# Designing a minibinder for an Acinetobacter DUF2947 protein

Target, a DUF2947 domain-containing protein from Acinetobacter (possibly one domain of it): MIMDLKSLKECTIPFDQFPLHWRFDDESYTKLNQIHLDQIKPIVPKAAKFLWQYSSEITKNLTLRQNFNRFREISVEDETIKKWLFHTGLAFQQDVYIVWQTDTAIITKWKIFVKFFNAFYYFPDEISIFDSNLNWGLVIHDGKVIFGSNTYD

Starting binder, 63 residues: YNWKLNDKQKDRGSALVRGIQRKIGVESGIADELIQKLENATQEQAEKTIKEFEEILREARKQ

Co-folded model of the target and the binder:
């Protein structure tokens, strides 16, 4: 069966079945209120495996500076990281796919990722983020955050 | 891996193993040492080991 990115929005699991739920719902880490938690939609592991293929291609394109017109980069440990993410110009309410591993992915809003960045990234995570139309991509890879897009600032 | 650790420690340990293998190399034996230490660790010992190997990987990434 061939899946497309838009159909993945229908392939979610309950939040408490998501292996990384502890990042968002545990007071020992970062606890989001229910309004924010409701915006994080974990993806069924089988569908996440499909997303992993896109994640691998986007990582390649961004690390090799291919298939996008513009690239920006920052150290993931730069203390201005959240401001840098805001200044990508990405729409706050757009849906994004976030992929950590072959079986571990979510759909959420760009705003949620930026606001709660410390819940999504723990050293030495590697993460890819992209939209359903693949108009842009962002990776955290080898301690660097690389953003590629086809739009002028 | 067959670690008797909490979910965060398992996630952090696995991410470290992958990062060390890619950046430092499988043949260095460093990732294998991490795997072995975590197999024998209590949760308290695992926190120290994870922190130690995080520093090893941070130094490797500065190169």
């Amino acid at each position: 069966m061939i899946m497309d990115l838009k159909s993945l929005k229908e392939c979610t699991i309950p939040f408490d079945q998501f292996p990384l739920h502890w990042r968002f719902d545990d007071e020992s880490y970062t606890k989001l209120n229910q309004i924010h938690l409701d915006q994080i939609k974990p993806i069924v592991p089988k569908a996440a495996k499909f997303l992993w293929q896109y994640s691998s291609e986007i990582t390649k394109n961004l690390t090799l500076r291919q298939n996008f017109n513009r690239f920006r980069e920052i150290s993931v440990e730069d203390e201005t990281i959240k401001k840098w993410l805001f200044h990508t110009g990405l729409a706050f309410q757009q849906d994004v796919y976030i992929v950590w591993q072959t079986d571990t992915a979510i759909i959420t809003k760009w705003k949620i990722f930026v606001k709660f960045f410390n819940a999504f990234y723990y050293f030495p995570d590697e993460i890819s983020i992209f939209d359903s139309n693949l108009n842009w991509g962002l990776v955290i890879h080898d301690g660097k955050v690389i953003f590629g897009s086809n739009t002028y600032d | 891996y067959n670690w008797k650790l909490n979910d965060k420690q398992k996630d952090r340990g696995s991410a470290l193993v992958r990062g060390i293998q890619r950046k430092i190399g499988v043949e260095s034996g460093i990732a294998d040492e991490l795997i072995q230490k975590l197999e024998n660790a209590t949760q308290e010992q695992a926190e120290k080991t994870i922190k130690e190997f995080e520093e090893i990987l941070r130094e490797a990434r500065k190169q």

The target site is mostly loops. It includes aromatic residues (Trp22, Tyr29, Tyr122, Phe123), Pro124, the basic Arg23 and the acids Glu77, Asp125, Glu126 and Asp142. The binder faces it with helices 1 and 3.

Every structure and binding verdict here comes from computation, not experiment. Each design mutates the baseline, the best binder so far, and is compared with it.

## The ring patches and target Asp142

Binder Leu57, in helix 3, packs against target Phe123 and Pro124. What does L57Q do?

Prediction: A large loss, with no reliable bound structure. A polar amide probably suits these nonpolar rings poorly.

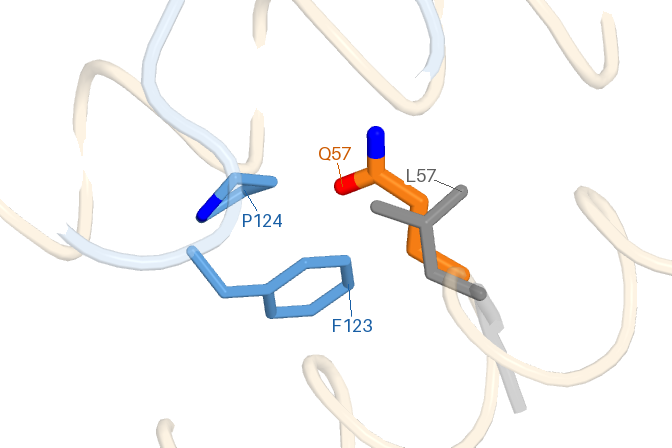
L57Q beside target Phe123 and Pro124, with the old side chain gray, the new one orange and target residues blue. Throughout, dashed lines are the polar contacts of just the one model drawn; the discussion ignores those that don't recur across predictions.

Binder Lys23, in helix 1, forms a salt bridge with target Asp142. How does K23R compare?

Prediction: Essentially level, so lysine stays. Arginine keeps the bridge, suggesting either positive group serves, while binder Arg61 loses its bridge to target Glu126.

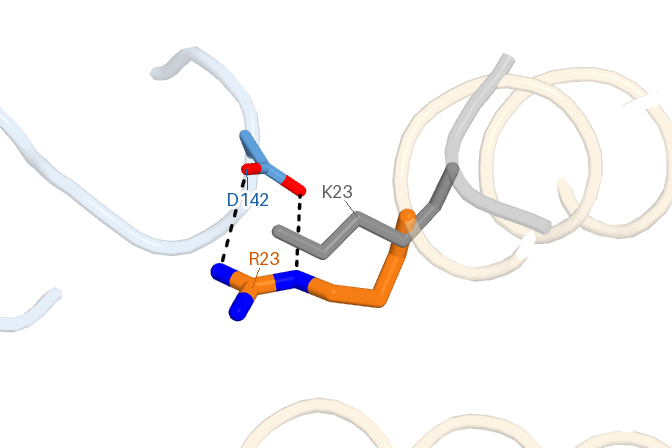
K23R with target Asp142.

Binder Lys8, in helix 1, lies against target Trp22 and Tyr29. What follows from K8E?

Prediction: Predicted affinity falls sharply, and no pose is trustworthy. Glutamate's shorter hydrocarbon stretch and negative charge may both be ill suited to aromatic faces.

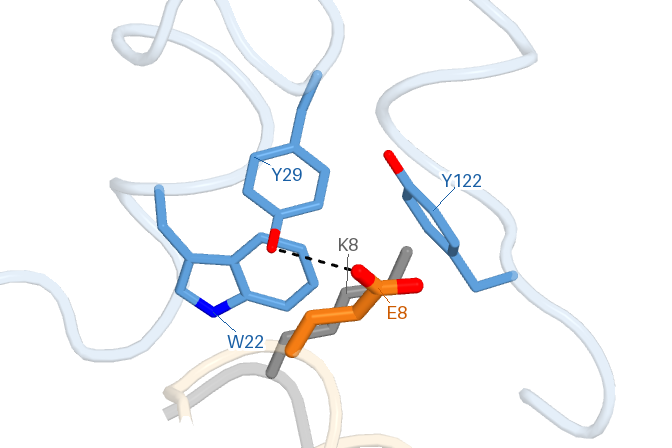
K8E near target Trp22, Tyr29 and Tyr122.

Back at binder Leu57, on target Phe123 and Pro124, how does L57W fare?

Prediction: It is far inferior by the score, and its placement is uncertain. Tryptophan is hydrophobic but probably too bulky here.

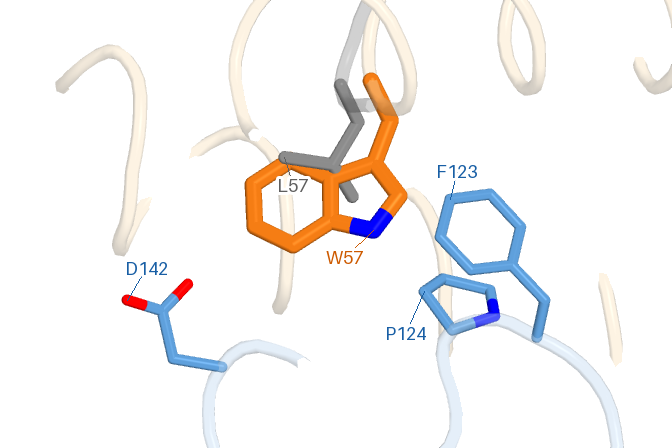
L57W near target Phe123, Pro124 and Asp142.

## Around target Arg23 and Phe123

Binder Asp11, in helix 1, touches target Leu20 and Trp22 and pairs with Arg23, but sits near the like-charged Asp125. What happens with D11L?

Prediction: A large loss. Leucine touches only Trp22. Binder Lys8 gains a bridge to target Asp26, but binder Arg12 and Leu16 lose their contacts with the target's Tyr122–Pro124 stretch. The Arg23 pairing apparently outweighs any repulsion from Asp125.

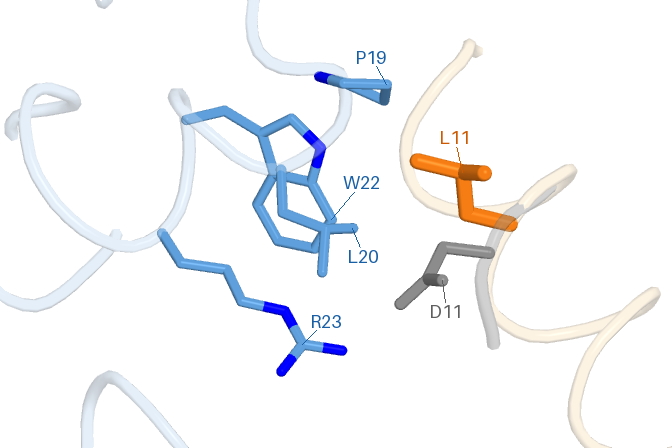
D11L among target Pro19, Leu20, Trp22 and Arg23.

Binder Glu54, in helix 3, rests on target Phe123. What is the effect of E54F?

Prediction: Predicted affinity falls. The ring reaches target Phe123 and Pro124, but binder Leu16 leaves Pro124 and binder Arg61 loses its bridge to target Glu126. The added bulk may displace neighboring contacts.

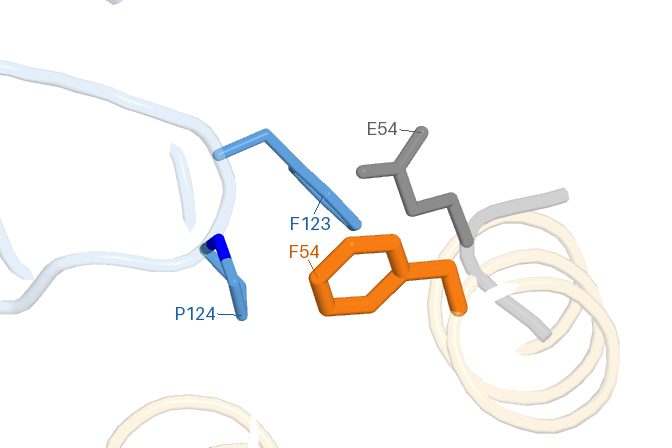
E54F with target Phe123 and Pro124.

How does D11S fare, replacing binder Asp11, the partner of target Arg23, with a small polar residue?

Prediction: It is inferior by the score. Serine retains only target Trp22, and binder Arg12 again lets go of target Tyr122 and Phe123. A neutral hydroxyl seems unable to replace the charge.

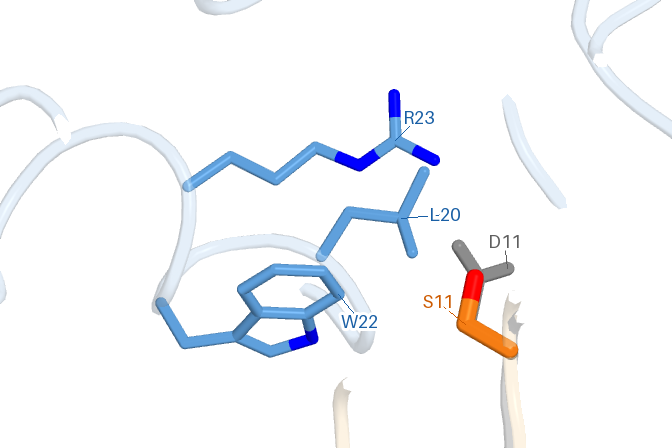
D11S with target Leu20, Trp22 and Arg23.

Binder Arg58, in helix 3, bridges to target Glu77 and leans on Phe123. What does R58A bring?

Prediction: A steep drop in predicted affinity. Alanine still touches Phe123 but cannot pair with Glu77, the likely cause. Binder Arg12 also slips off target Tyr122.

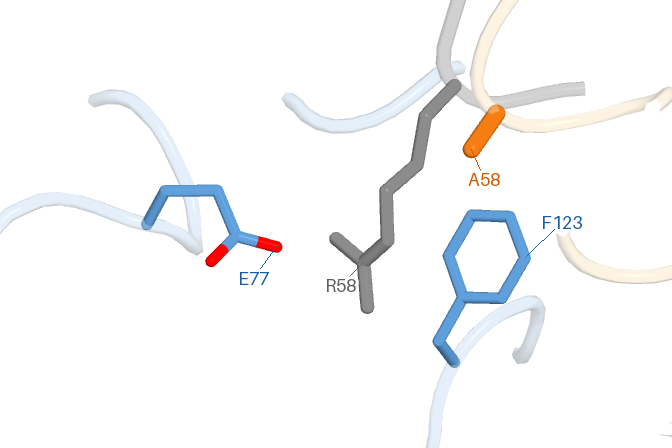
R58A with target Glu77 and Phe123.

Returning to binder Asp11, which meets target Leu20, Trp22 and Arg23, what about D11H?

Prediction: A large loss, without a dependable complex. Like leucine and serine, histidine lacks the negative charge that Arg23 appears to need.

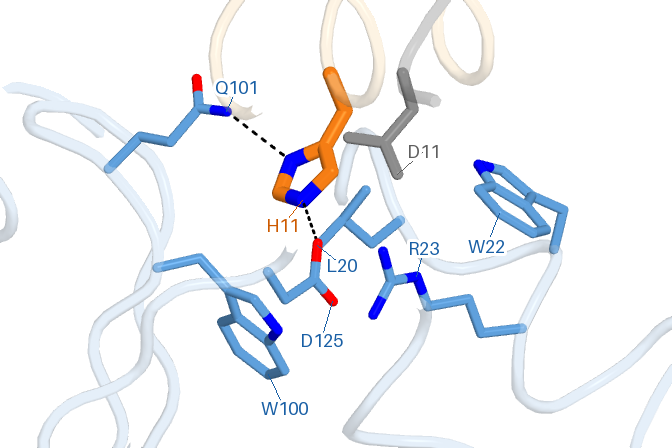
D11H near target Leu20, Trp22, Arg23 and Asp125.

## The acidic edge and the Tyr122–Asp125 loop

Binder Arg61, in helix 3, packs on target Phe123 and Asp142 and bridges to Glu126 and Asp142. Where does R61M lead?

Prediction: To a gain, and this design becomes the baseline. Methionine keeps the packing without the bridges. Binder Arg22 takes over from Lys23 in pairing with target Asp142, and binder Lys8 gains a hydrogen bond to target Tyr29. With other positive groups serving these acids, a flexible nonpolar chain may fit better beside Phe123.

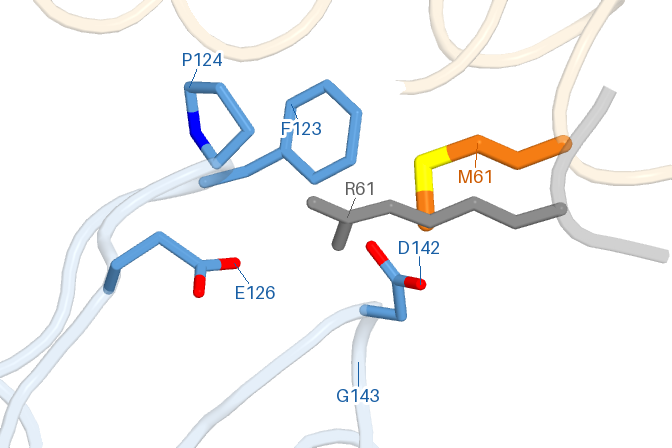
R61M among target Phe123, Pro124, Glu126 and Asp142.

In this baseline, binder Arg12 (helix 1) hydrogen-bonds to the backbone of target Tyr122 and Phe123, packs on Tyr122 and bridges to Asp125, though it lies near the positive Arg23. How does R12Q compare?

Prediction: Predicted affinity falls. Glutamine makes no lasting target contact, probably lacking the reach and charge to hold this loop.

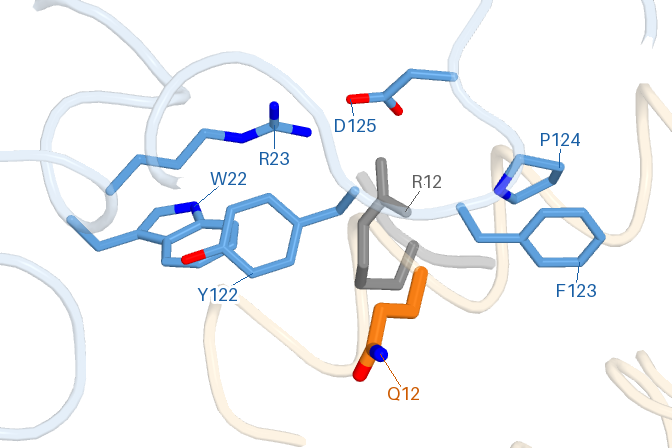
R12Q beside target Arg23, Tyr122, Phe123 and Asp125.

Binder Gln9, in helix 1, has no persistent contact with the target. What does Q9N do?

Prediction: It is superior by the score and joins R61M in the baseline. Asparagine makes no stable contact either, and binder Ala15 leaves target Pro124. The contacts do not explain this gain.

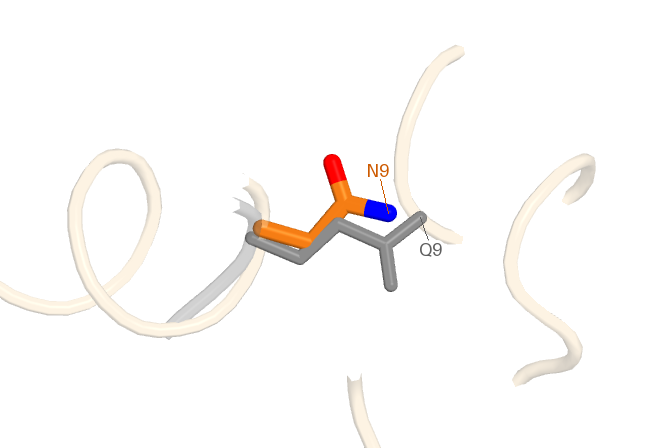
Q9N, with no target residue close enough to draw.

Binder Leu57 still sits on target Phe123 and Pro124. How does L57F perform?

Prediction: A loss. Phenylalanine keeps this packing, but helix 1's contacts rearrange: binder Lys8 trades target Tyr29 for Ser28, while binder Asp7 and Asp11 gain hydrogen bonds to target His21 and Trp22, respectively. Together with L57W, this suggests that rings fit less well than leucine.

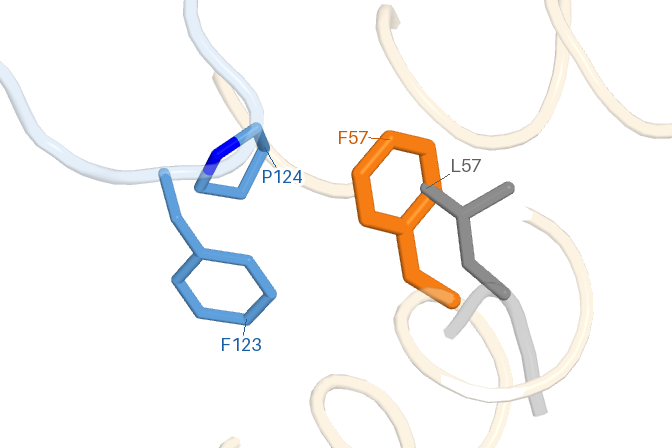
L57F against target Phe123 and Pro124.

## Along helices 1 and 3

Binder Leu16, in helix 1, also contacts target Pro124. What comes of L16Y?

Prediction: Predicted affinity drops steeply, and no convincing pose emerges. A rigid ring with a hydroxyl may not fit this space.

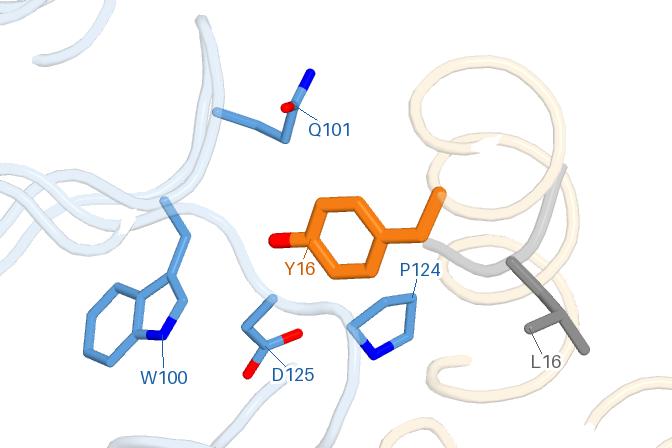
L16Y laid onto the baseline pose, near target Gln101, Pro124 and Asp125.

Binder Arg22, in helix 1, here bridges to target Glu126 and touches His141. What about R22K?

Prediction: No real change, so arginine remains. Lysine bridges to target Glu126 and Asp142 and hydrogen-bonds to His141. Positive charge seems to matter more than the group carrying it.

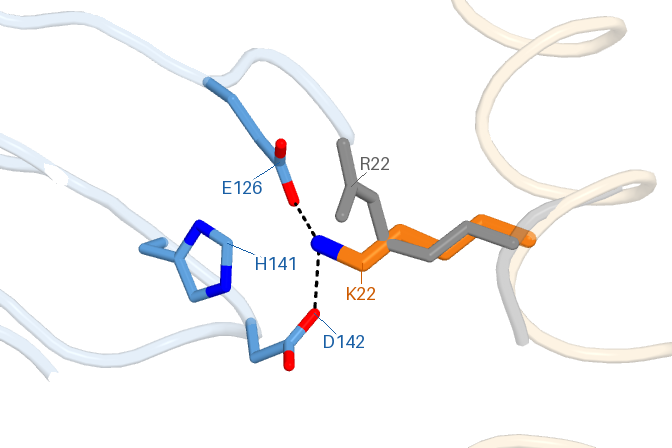
R22K with target Glu126, His141 and Asp142.

Binder Arg12 bonds to the backbone of target Tyr122 and Phe123 and pairs with Asp125. How does R12I fare?

Prediction: It is inferior by the score. Isoleucine packs on target Trp22 and Tyr122, and binder Ala15 regains target Pro124. As with glutamine, the backbone bonds and salt bridge disappear, and nonpolar contact apparently cannot compensate.

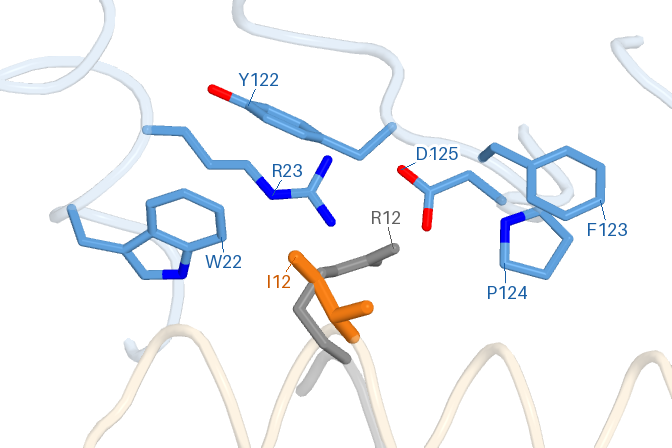
R12I among target Trp22, Tyr122, Phe123 and Asp125.

Binder Lys8 packs on target Trp22 and Tyr29 and hydrogen-bonds to Tyr29, while binder Leu16 touches target Pro124. What do K8Y and L16M do together?

Prediction: Predicted affinity rises, and both mutations enter the baseline. Tyr8 keeps the aromatic packing without the hydrogen bond, and Met16 keeps Pro124. Binder Asp7 gains a hydrogen bond to target His21, and binder Lys23 regains target Asp142. Ring-to-ring packing or methionine's flexibility could help, but neither mutation is tested alone.

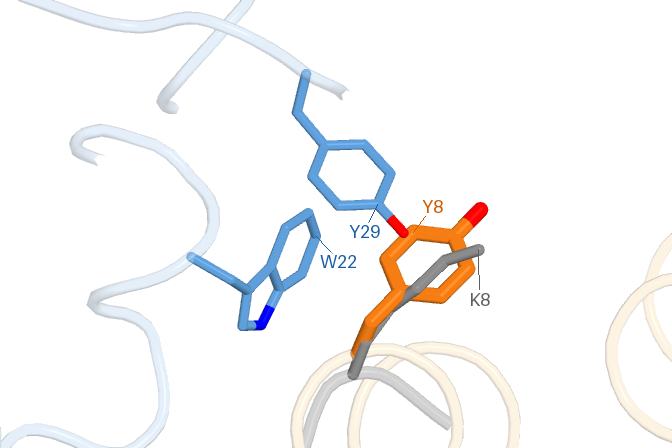
K8Y against target Trp22 and Tyr29.

Binder Arg58 still pairs with target Glu77 and lies on Phe123. What is the result of R58K?

Prediction: A large loss, with no credible bound arrangement, so the baseline stands. Given R58A as well, this spot probably needs arginine's reach and flat guanidinium group, beyond charge alone.

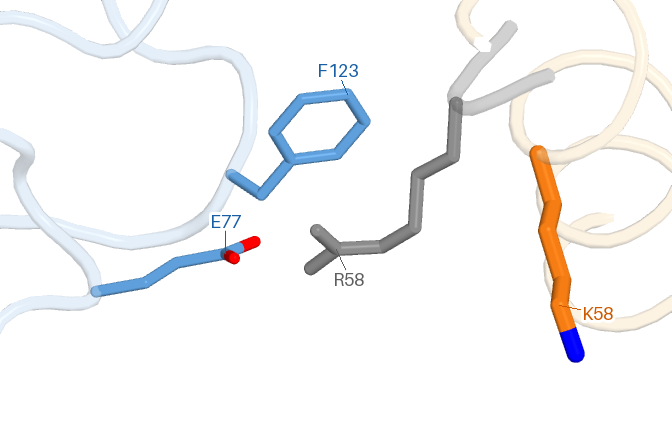
R58K laid onto the baseline pose, with target Glu77 and Phe123.

## What this target wants

The best design carries K8Y, Q9N, L16M and R61M. It is far superior to the start by the score, and its predicted interface is confident.

Final binder: YNWKLNDYNKDRGSAMVRGIQRKIGVESGIADELIQKLENATQEQAEKTIKEFEEILREAMKQ

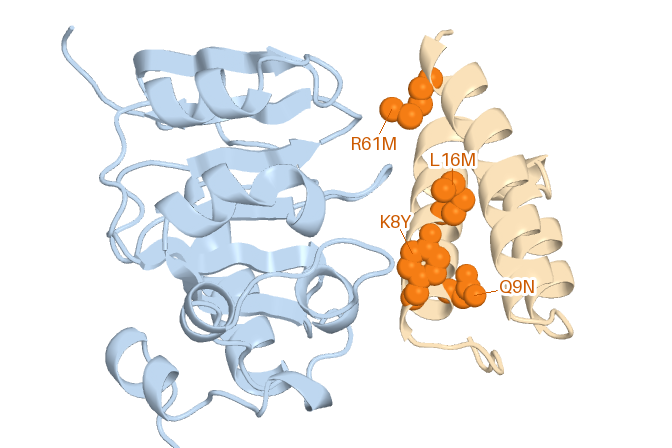
The final complex, with the target pale blue, the binder pale orange and side chains that differ from the start as orange spheres.

The predictions favor moderately sized nonpolar side chains around target Phe123 and Pro124: binder Leu57, Met61, and leucine or methionine at 16. Binder Tyr8 suits target Trp22 and Tyr29, though its benefit cannot be separated from that of Met16. Asn9 is favored for reasons the contacts do not reveal.

They also favor specific charged partners: binder Asp11 for target Arg23, binder Arg12 for target Asp125 and the neighboring backbone, and binder Arg58 for target Glu77. At binder positions 22 and 23, facing target Glu126 and Asp142, lysine and arginine score alike.

The predictions argue against aromatic bulk at binder positions 16, 54 and 57, glutamine at 57, glutamate at 8, removing the charge at 11 or 12, and replacing Arg58, even with lysine.